User: How does a binder cover a site where greasy side chains lie among glutamates, glutamines and exposed backbone? The target is the nascent polypeptide-associated complex protein from Thermoproteaceae, and the design is a 92-residue minibinder.

Target: MFSLNPRELERYLKRMGIKMEEVDAAYVEIGLRNGDVLRIEGPAVALLKLPNKVLVYQVQAQEGSVKTQKRQVQQQAAGGYTPTDEDINLVVEQTGATREEAEQALREAKGDLVQAVMSLMQRKKG

Starting binder: GVLMEDTVRTKSGVTVTAILTERGGEVEVDFEVKNDGPEPVSTVEILKLYIEVIDKMLERLKKMDQDDPIVKEMIRVLTFWRILYNFLLQLQ

In silico complex, binder last:
């Protein structure tokens, strides 16, 4: 008589080439195609390793533990970066450039402070 | 030793008992199926009954001290097997 008890089932699955493992997960995140992220806190996760190298992750969670993290689309100038006042002030201090020059250099460097400073220094012919 | 047990019964005469035991510092679950009815019990029905009795035990455990290590371990073990049985049910 075939039994679905844990011991018998583990033996049966092993014979069929299926391994089952617990995954000690603190959370699960699923990136959606639209850029949002589903975040699941405190999930129960099992990994089933099937034949043909197929992996199945089974995730079980309470409905209230699932949150959608909306994709944050930062307002972008050309190049996808908006300089902060802190970064602008730092570049001004390092180069002596105007705030407008520092802001533009940071936009062109996409927030890379070292590159922004170096580009401004090169403009001054150092 | 036995930590907890619970039972579900069908109108057709099938009884499923789940038993949580502690052995060697580990928690294990086992199931017993008794069929006093006239018809054989299908794999699908057994899987559904296993999940049902697990859910019954989990509801009782939710009312217990969630910081107690043994309560946590019983929930972990039951949840693990619930995931597997539900996976098998999906394959049917």
């Amino acid at each position: 008589m075939f039994s679905l008890n844990p011991r018998e089932l583990e033996r049966y699955l092993k014979r069929m080439g299926i391994k089952m493992e617990e995954v000690d997960a603190a959370y699960v995140e699923i990136g959606l195609r639209n850029g949002d992220v589903l975040r699941i806190e405190g999930p129960a996760v099992a990994l089933l390793k099937l034949p043909n190298k197929v992996l199945v992750y089974q995730v079980q969670a309470q409905e209230g533990s699932v949150k959608t993290q909306k994709r944050q689309v930062q307002q972008q100038a050309a190049g996808g970066y908006t300089p902060t006042d802190e970064d602008i002030n730092l570049v001004v201090e390092q180069t002596g450039a105007t705030r407008e020059e520092a802001e533009q250099a940071l936009r062109e460097a996409k927030g890379d402070l070292v590159q922004a400073v170096m580009s401004l220094m090169q403009r001054k012919k150092g | 030793g036995v930590l907890m047990e619970d039972t579900v019964r069908t109108k057709s005469g099938v009884t499923v008992t789940a038993i949580l035991t502690e052995r060697g510092g580990e928690v294990e679950v086992d199931f017993e199926v008794k069929n006093d009815g006239p018809e054989p019990v299908s794999t699908v029905e057994i899987l559904k009954l296993y999940i049902e009795v697990i859910d019954k035990m989990l509801e009782r455990l939710k009312k217990m001290d969630q910081d107690d290590p043994i309560v946590k371990e019983m929930i972990r073990v039951l949840t693990f097997w619930r995931i597997l049985y539900n996976f098998l049910l999906q394959l049917q």

Advisor: It must bury hydrophobic surface without stranding polar groups. All structures and binding effects here are computed, not measured. Each mutant is built on and compared with the incumbent, the best binder so far, and only improvements carry forward.

User: Binder F80, in helix 2, touches target M20, E22 and A46. Is the F80Y mutant predicted to bind less well than the start?

Advisor: No, about as well. Tyrosine hydrogen-bonds to target E10 but leaves A46, and binder F31 loses its backbone bond to target N5, so the changes may cancel.

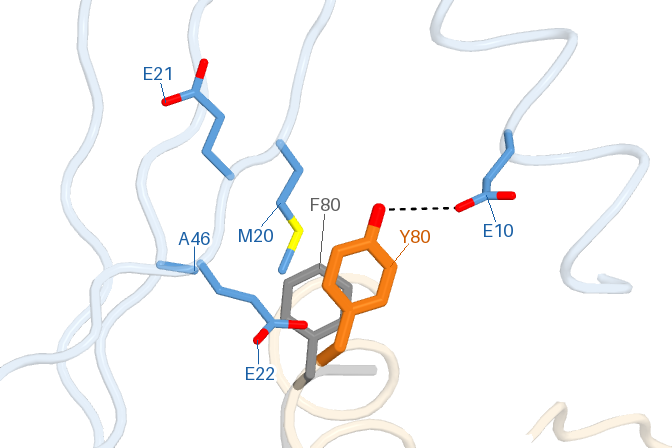
F80Y, old side chain gray and new orange, with target E10, M20, E22 and A46 in blue. Only one of the repeated predictions is pictured each time, with dashes for its possible hydrogen bonds; the discussion ignores those that don't recur across predictions.

User: Binder L47, in helix 1, rests against target L4. Would L47V hurt the binder's grip?

Advisor: No, it is predicted to improve it, and V47 is kept. Valine makes no steady contact here, but binder T43 now reaches target L4 and the F2 backbone, and binder I46 meets target S3. The smaller residue may let the target's N-terminal tail settle differently.

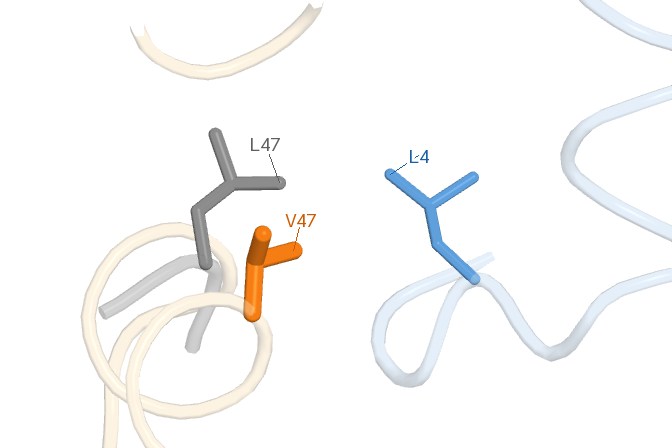
L47V beside target L4.

User: What does I46Y, at that helix 1 contact with target S3, do to the strength of the complex?

Advisor: Nothing notable in the prediction. Target S3 meets the tyrosine and also binder V33, but the extra bulk apparently adds little.

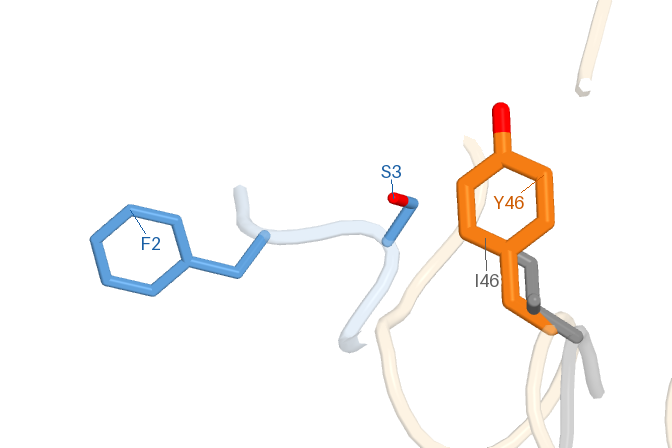
I46Y beside target F2 and S3.

User: In the incumbent, F80 touches target E22 and A46. In which direction does F80Y push binding now?

Advisor: Predicted binding stays put. The ring trades target A46 for M20, seemingly an even exchange.

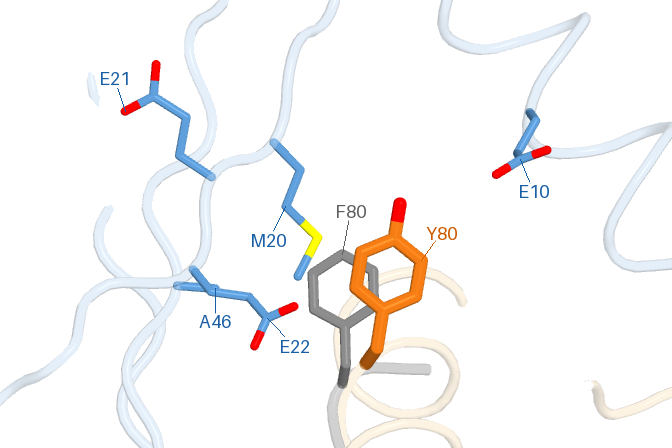
F80Y with target E10, M20, E22 and A46.

User: Binder K62, in helix 1, grazes target Q62. Does K62E weaken the interaction?

Advisor: No, the modelled interaction is essentially unaffected. Glutamate's contact is equally faint, probably too marginal for charge to matter.

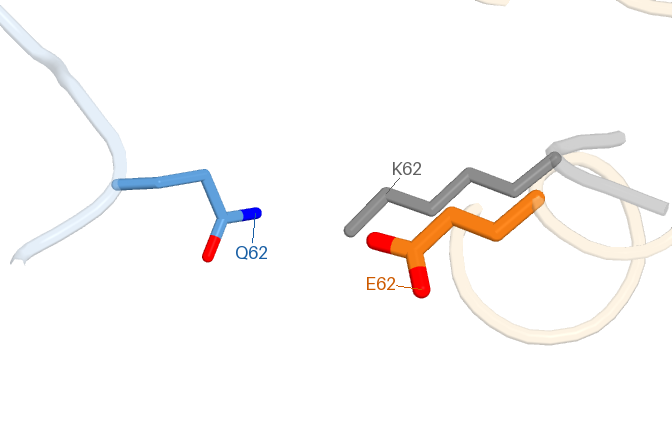
K62E near target Q62.

User: Binder V29, in strand 3, brushes target P6, and binder L88, in helix 2, skims target L4 and L9. Does the mutant with V29L and L88F bind less well than the incumbent?

Advisor: No, it is predicted to bind better, and both edits stay. L29 remains peripheral, while F88 nestles against target L4, L9 and Y12, and binder F87 gains target L13. The ring plausibly fills a hydrophobic gap, though neither edit is tested alone.

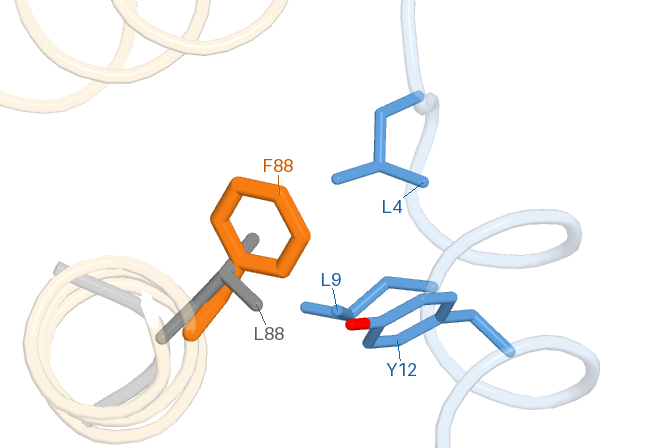
L88F with target L4, L9 and Y12.

User: In helix 2, binder I83 covers target A44, A46, Q58 and Q60, while binder L91 just reaches target L13 and I18. Would I83V with L91Q hurt the grip?

Advisor: Yes, the pair is expected to weaken binding. V83 loses both alanines and Q91 finds no lasting partner, although binder F87 gains target I18. Either edit could reduce hydrophobic burial.

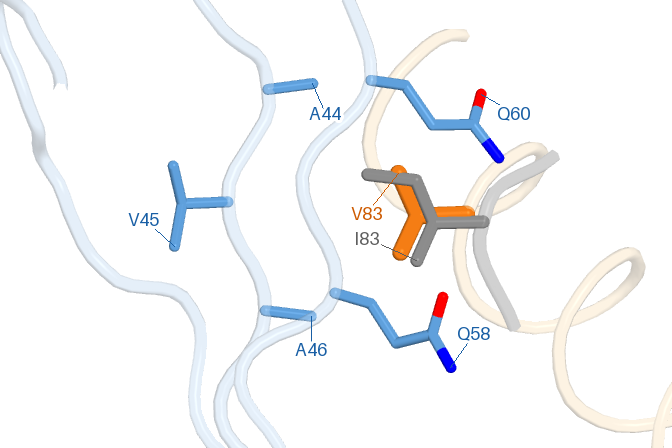
I83V with target A44, A46, Q58 and Q60.

User: Binder I46 now lies against target M1 and S3. What does I46N do to the complex's strength?

Advisor: Nothing notable is predicted. Asparagine only grazes target F2 and S3. With tyrosine also tolerated, this position seems to contribute little.

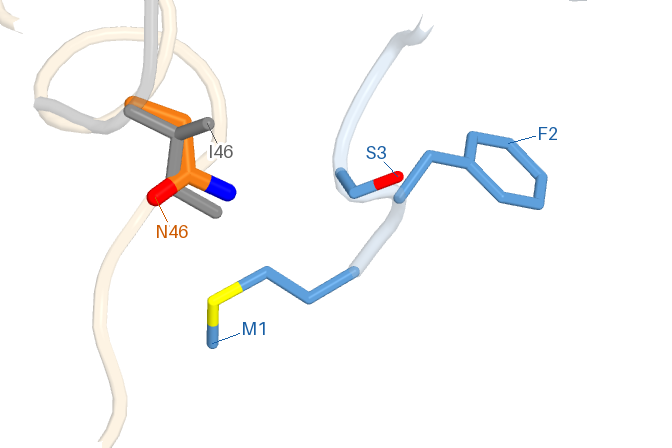
I46N beside target M1, F2 and S3.

User: Binder F87, in helix 2, contacts target L13, L48 and Q58. Which way does F87T push binding?

Advisor: Downward, by prediction. Threonine retains only target L48. Binder R82 and Q90 lose hydrogen bonds to target Q60 and Q58, though binder Q92 gains one to target Y12. Threonine is probably too short to bridge the target's helix and sheet.

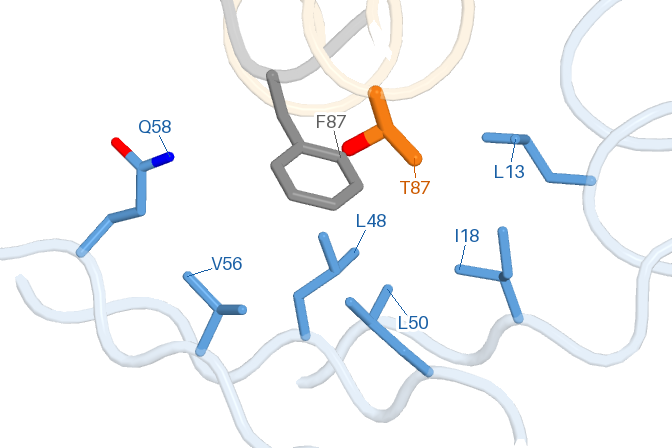
F87T with target L13, L48 and Q58.

User: Binder L84, in helix 2, leans on target M20. Does L84A weaken the interaction?

Advisor: No, the computed interaction is essentially unchanged. Alanine still touches target M20, and binder F80 joins it there, perhaps compensating for the lost bulk.

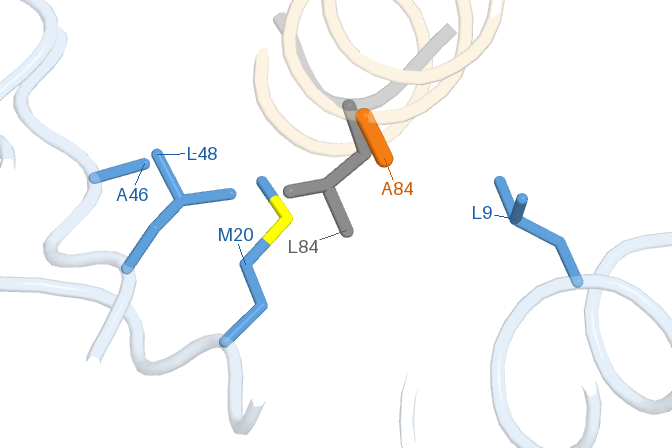
L84A with target L9, M20, A46 and L48.

User: Binder Y50, in helix 1, lies on target S3 and hydrogen-bonds to its backbone, while binder I83 sits on the target's sheet. Does the mutant with Y50W and I83M bind less well?

Advisor: Yes, less well in the prediction. W50 shifts to target L4 and N5, losing the hydrogen bond, and binder T43, I46 and V47 each lose a tail contact. M83 keeps the sheet contacts and adds target V45. The disturbed tail may be responsible, but the edits cannot be separated.

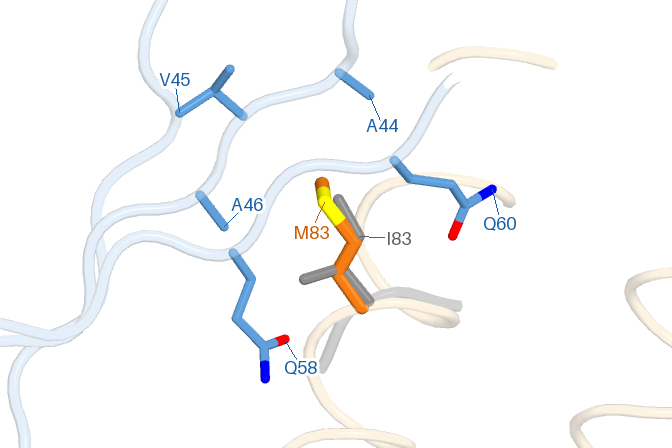
I83M with target A44, V45, A46, Q58 and Q60.

User: Binder Y85, in helix 2, hydrogen-bonds to the backbone of target L4 and touches L9. Would Y85K hurt the grip?

Advisor: Yes, predicted binding is far weaker, and no reliable bound arrangement emerges. Lysine probably cannot replace a rigid ring that both covers a leucine and positions a hydroxyl, and its charge would be costly to bury.

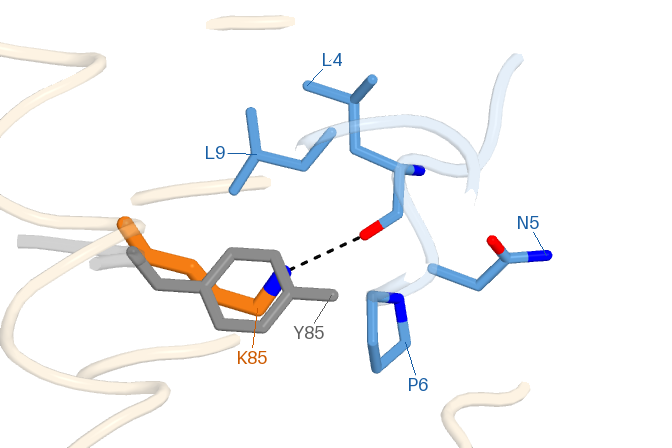
Y85K with target L4, N5, P6 and L9.

User: Binder T79, in helix 2, touches target A44. What does T79N do to the strength of the complex?

Advisor: It strengthens the modelled complex and joins the incumbent. Asparagine keeps target A44 and hydrogen-bonds to Q60, probably because its amide reaches farther than threonine's hydroxyl. Binder I83 and F87 also gain target V45 and I18, respectively.

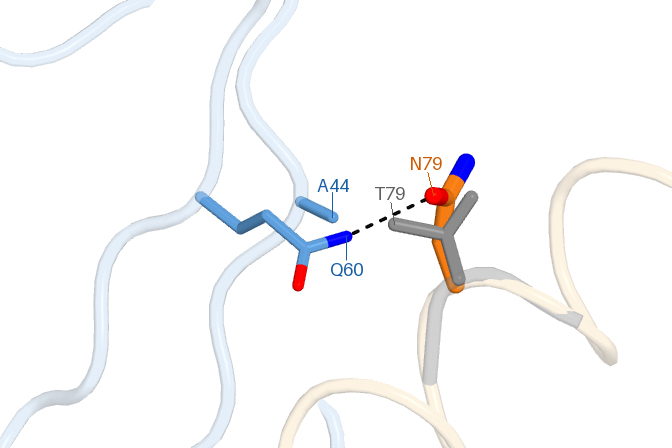
T79N beside target A44 and Q60.

User: Binder L84 still rests on target M20. In which direction does L84F push binding?

Advisor: Predicted binding falls. The ring adds target A46 and L48, so contacts alone don't explain it. Since alanine is tolerated, crowding is plausible.

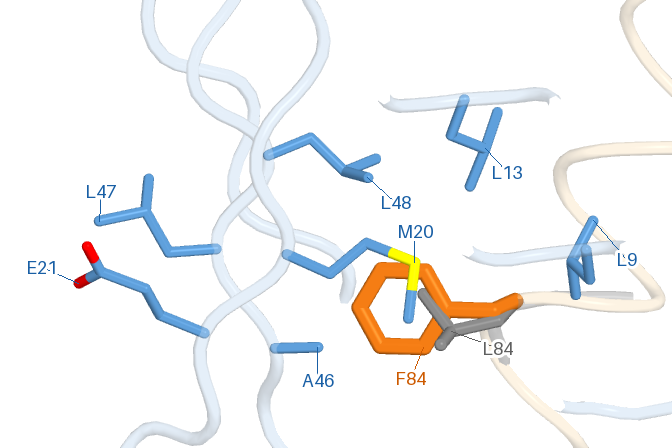
L84F with target M20, A46 and L48.

User: Binder W81, in helix 2, covers target P6, L9 and E10. Does W81Y weaken the interaction?

Advisor: No, it is predicted to be essentially unaffected. Tyrosine gives up target L9 but keeps P6 and hydrogen-bonds to E10, which may offset the smaller ring.

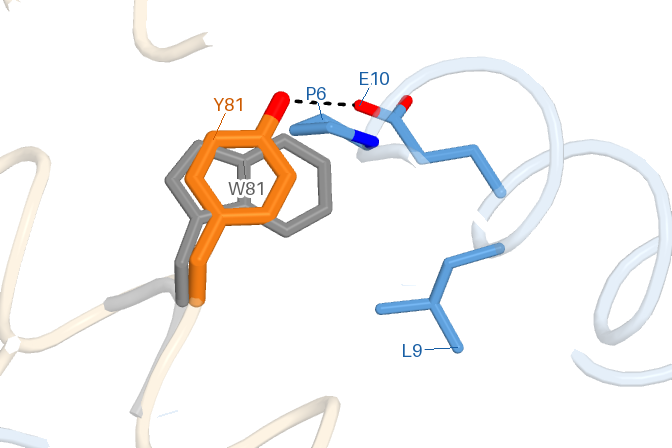
W81Y with target P6, L9 and E10.

User: Binder Y50 holds target S3 through packing and a hydrogen bond. Does the Y50N mutant bind less well?

Advisor: No, it is expected to bind about as well. Asparagine preserves the bond to the target's backbone, which may matter more than the ring. Binder T43 loses its tail contacts, while binder D30 and F31 pick up target N5.

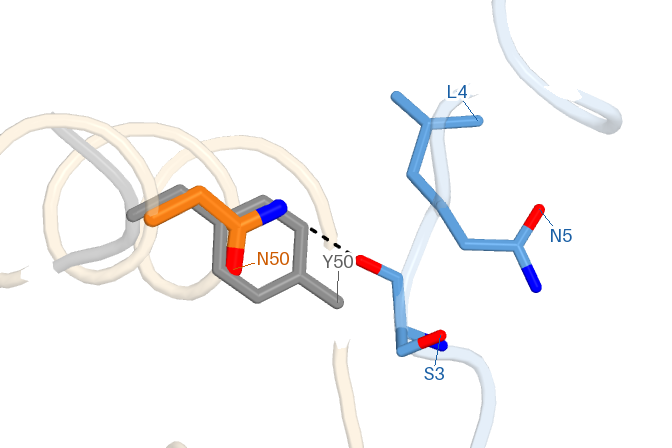
Y50N beside target S3, L4 and N5.

User: Binder Y85 engages target L4 and L9, and binder F87 meets target L13, I18 and L48. Would Y85L with F87A hurt the grip?

Advisor: Yes, predicted binding drops sharply, leaving no dependable structure of the complex. Both positions are sensitive in earlier single mutants, so losing either ring could contribute.

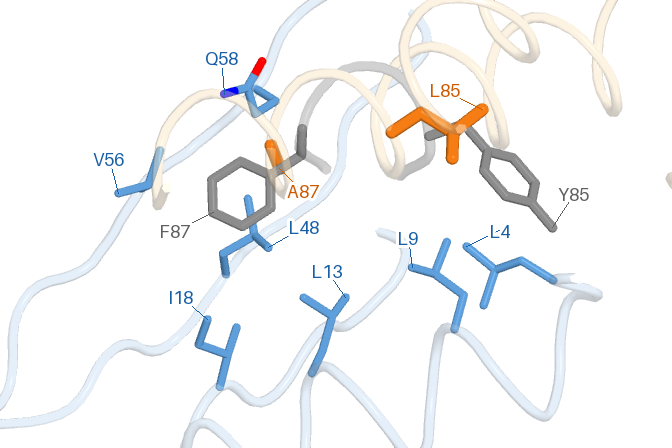
Y85L and F87A with target L4, L9, L13, I18 and L48.

User: Binder L29 skims target P6, and binder R76, in helix 2, forms a salt bridge with target E22. What do L29D and R76N together do to the complex?

Advisor: They weaken it in the prediction. N76 has no steady partner, and D29 still only brushes target P6. The lost salt bridge is a likely cause, though a new charge on strand 3 could also matter.

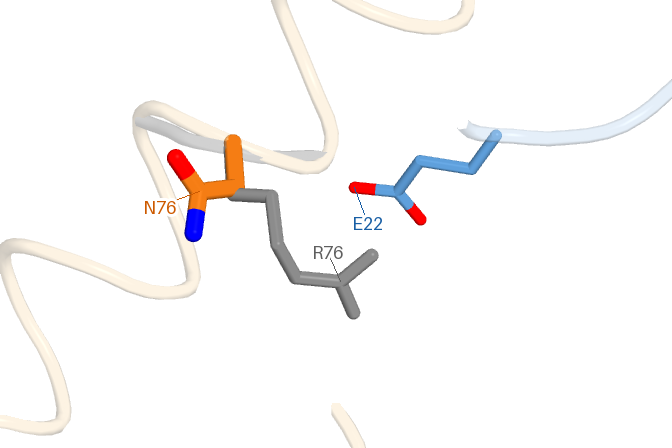
R76N near target E22.

User: Which design is best overall?

Advisor: The incumbent carrying V29L, L47V, T79N and L88F, which is predicted to bind far better than the start, with a confidently modelled interface.

Final binder: GVLMEDTVRTKSGVTVTAILTERGGEVELDFEVKNDGPEPVSTVEIVKLYIEVIDKMLERLKKMDQDDPIVKEMIRVLNFWRILYNFFLQLQ

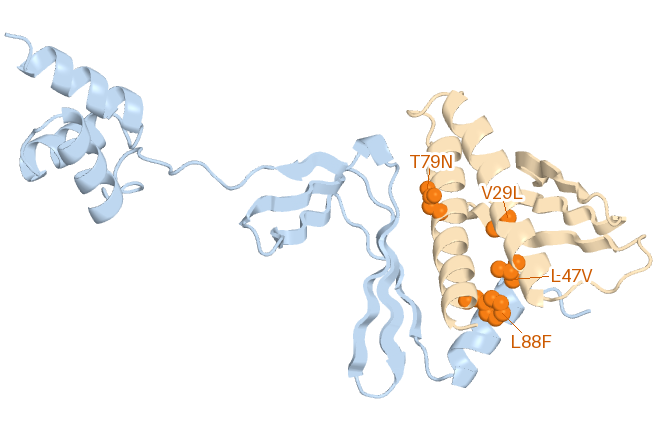
The final complex, target pale blue and binder pale orange, with side chains that differ from the start as orange spheres.

User: What does this target want from a binder?

Advisor: The predictions favor a hydrophobic face on binder helix 2, with Y85 bonding to the target's L4 backbone, F87 spanning its helix and sheet, and probably I83 and F88 covering the nonpolar surface nearby. Around that face they favor polar partners: binder N79 for target Q60, and probably binder R76 for target E22. Along the target's tail, they prefer valine to leucine at binder position 47, and accept tyrosine or asparagine as the hydrogen-bonding residue at 50.

Binder positions 46 and 62 appear permissive, and 80 and 81 accept tyrosine. The predictions argue against a bulky ring at 84, a short side chain at 87 and, above all, giving up the tyrosine at 85.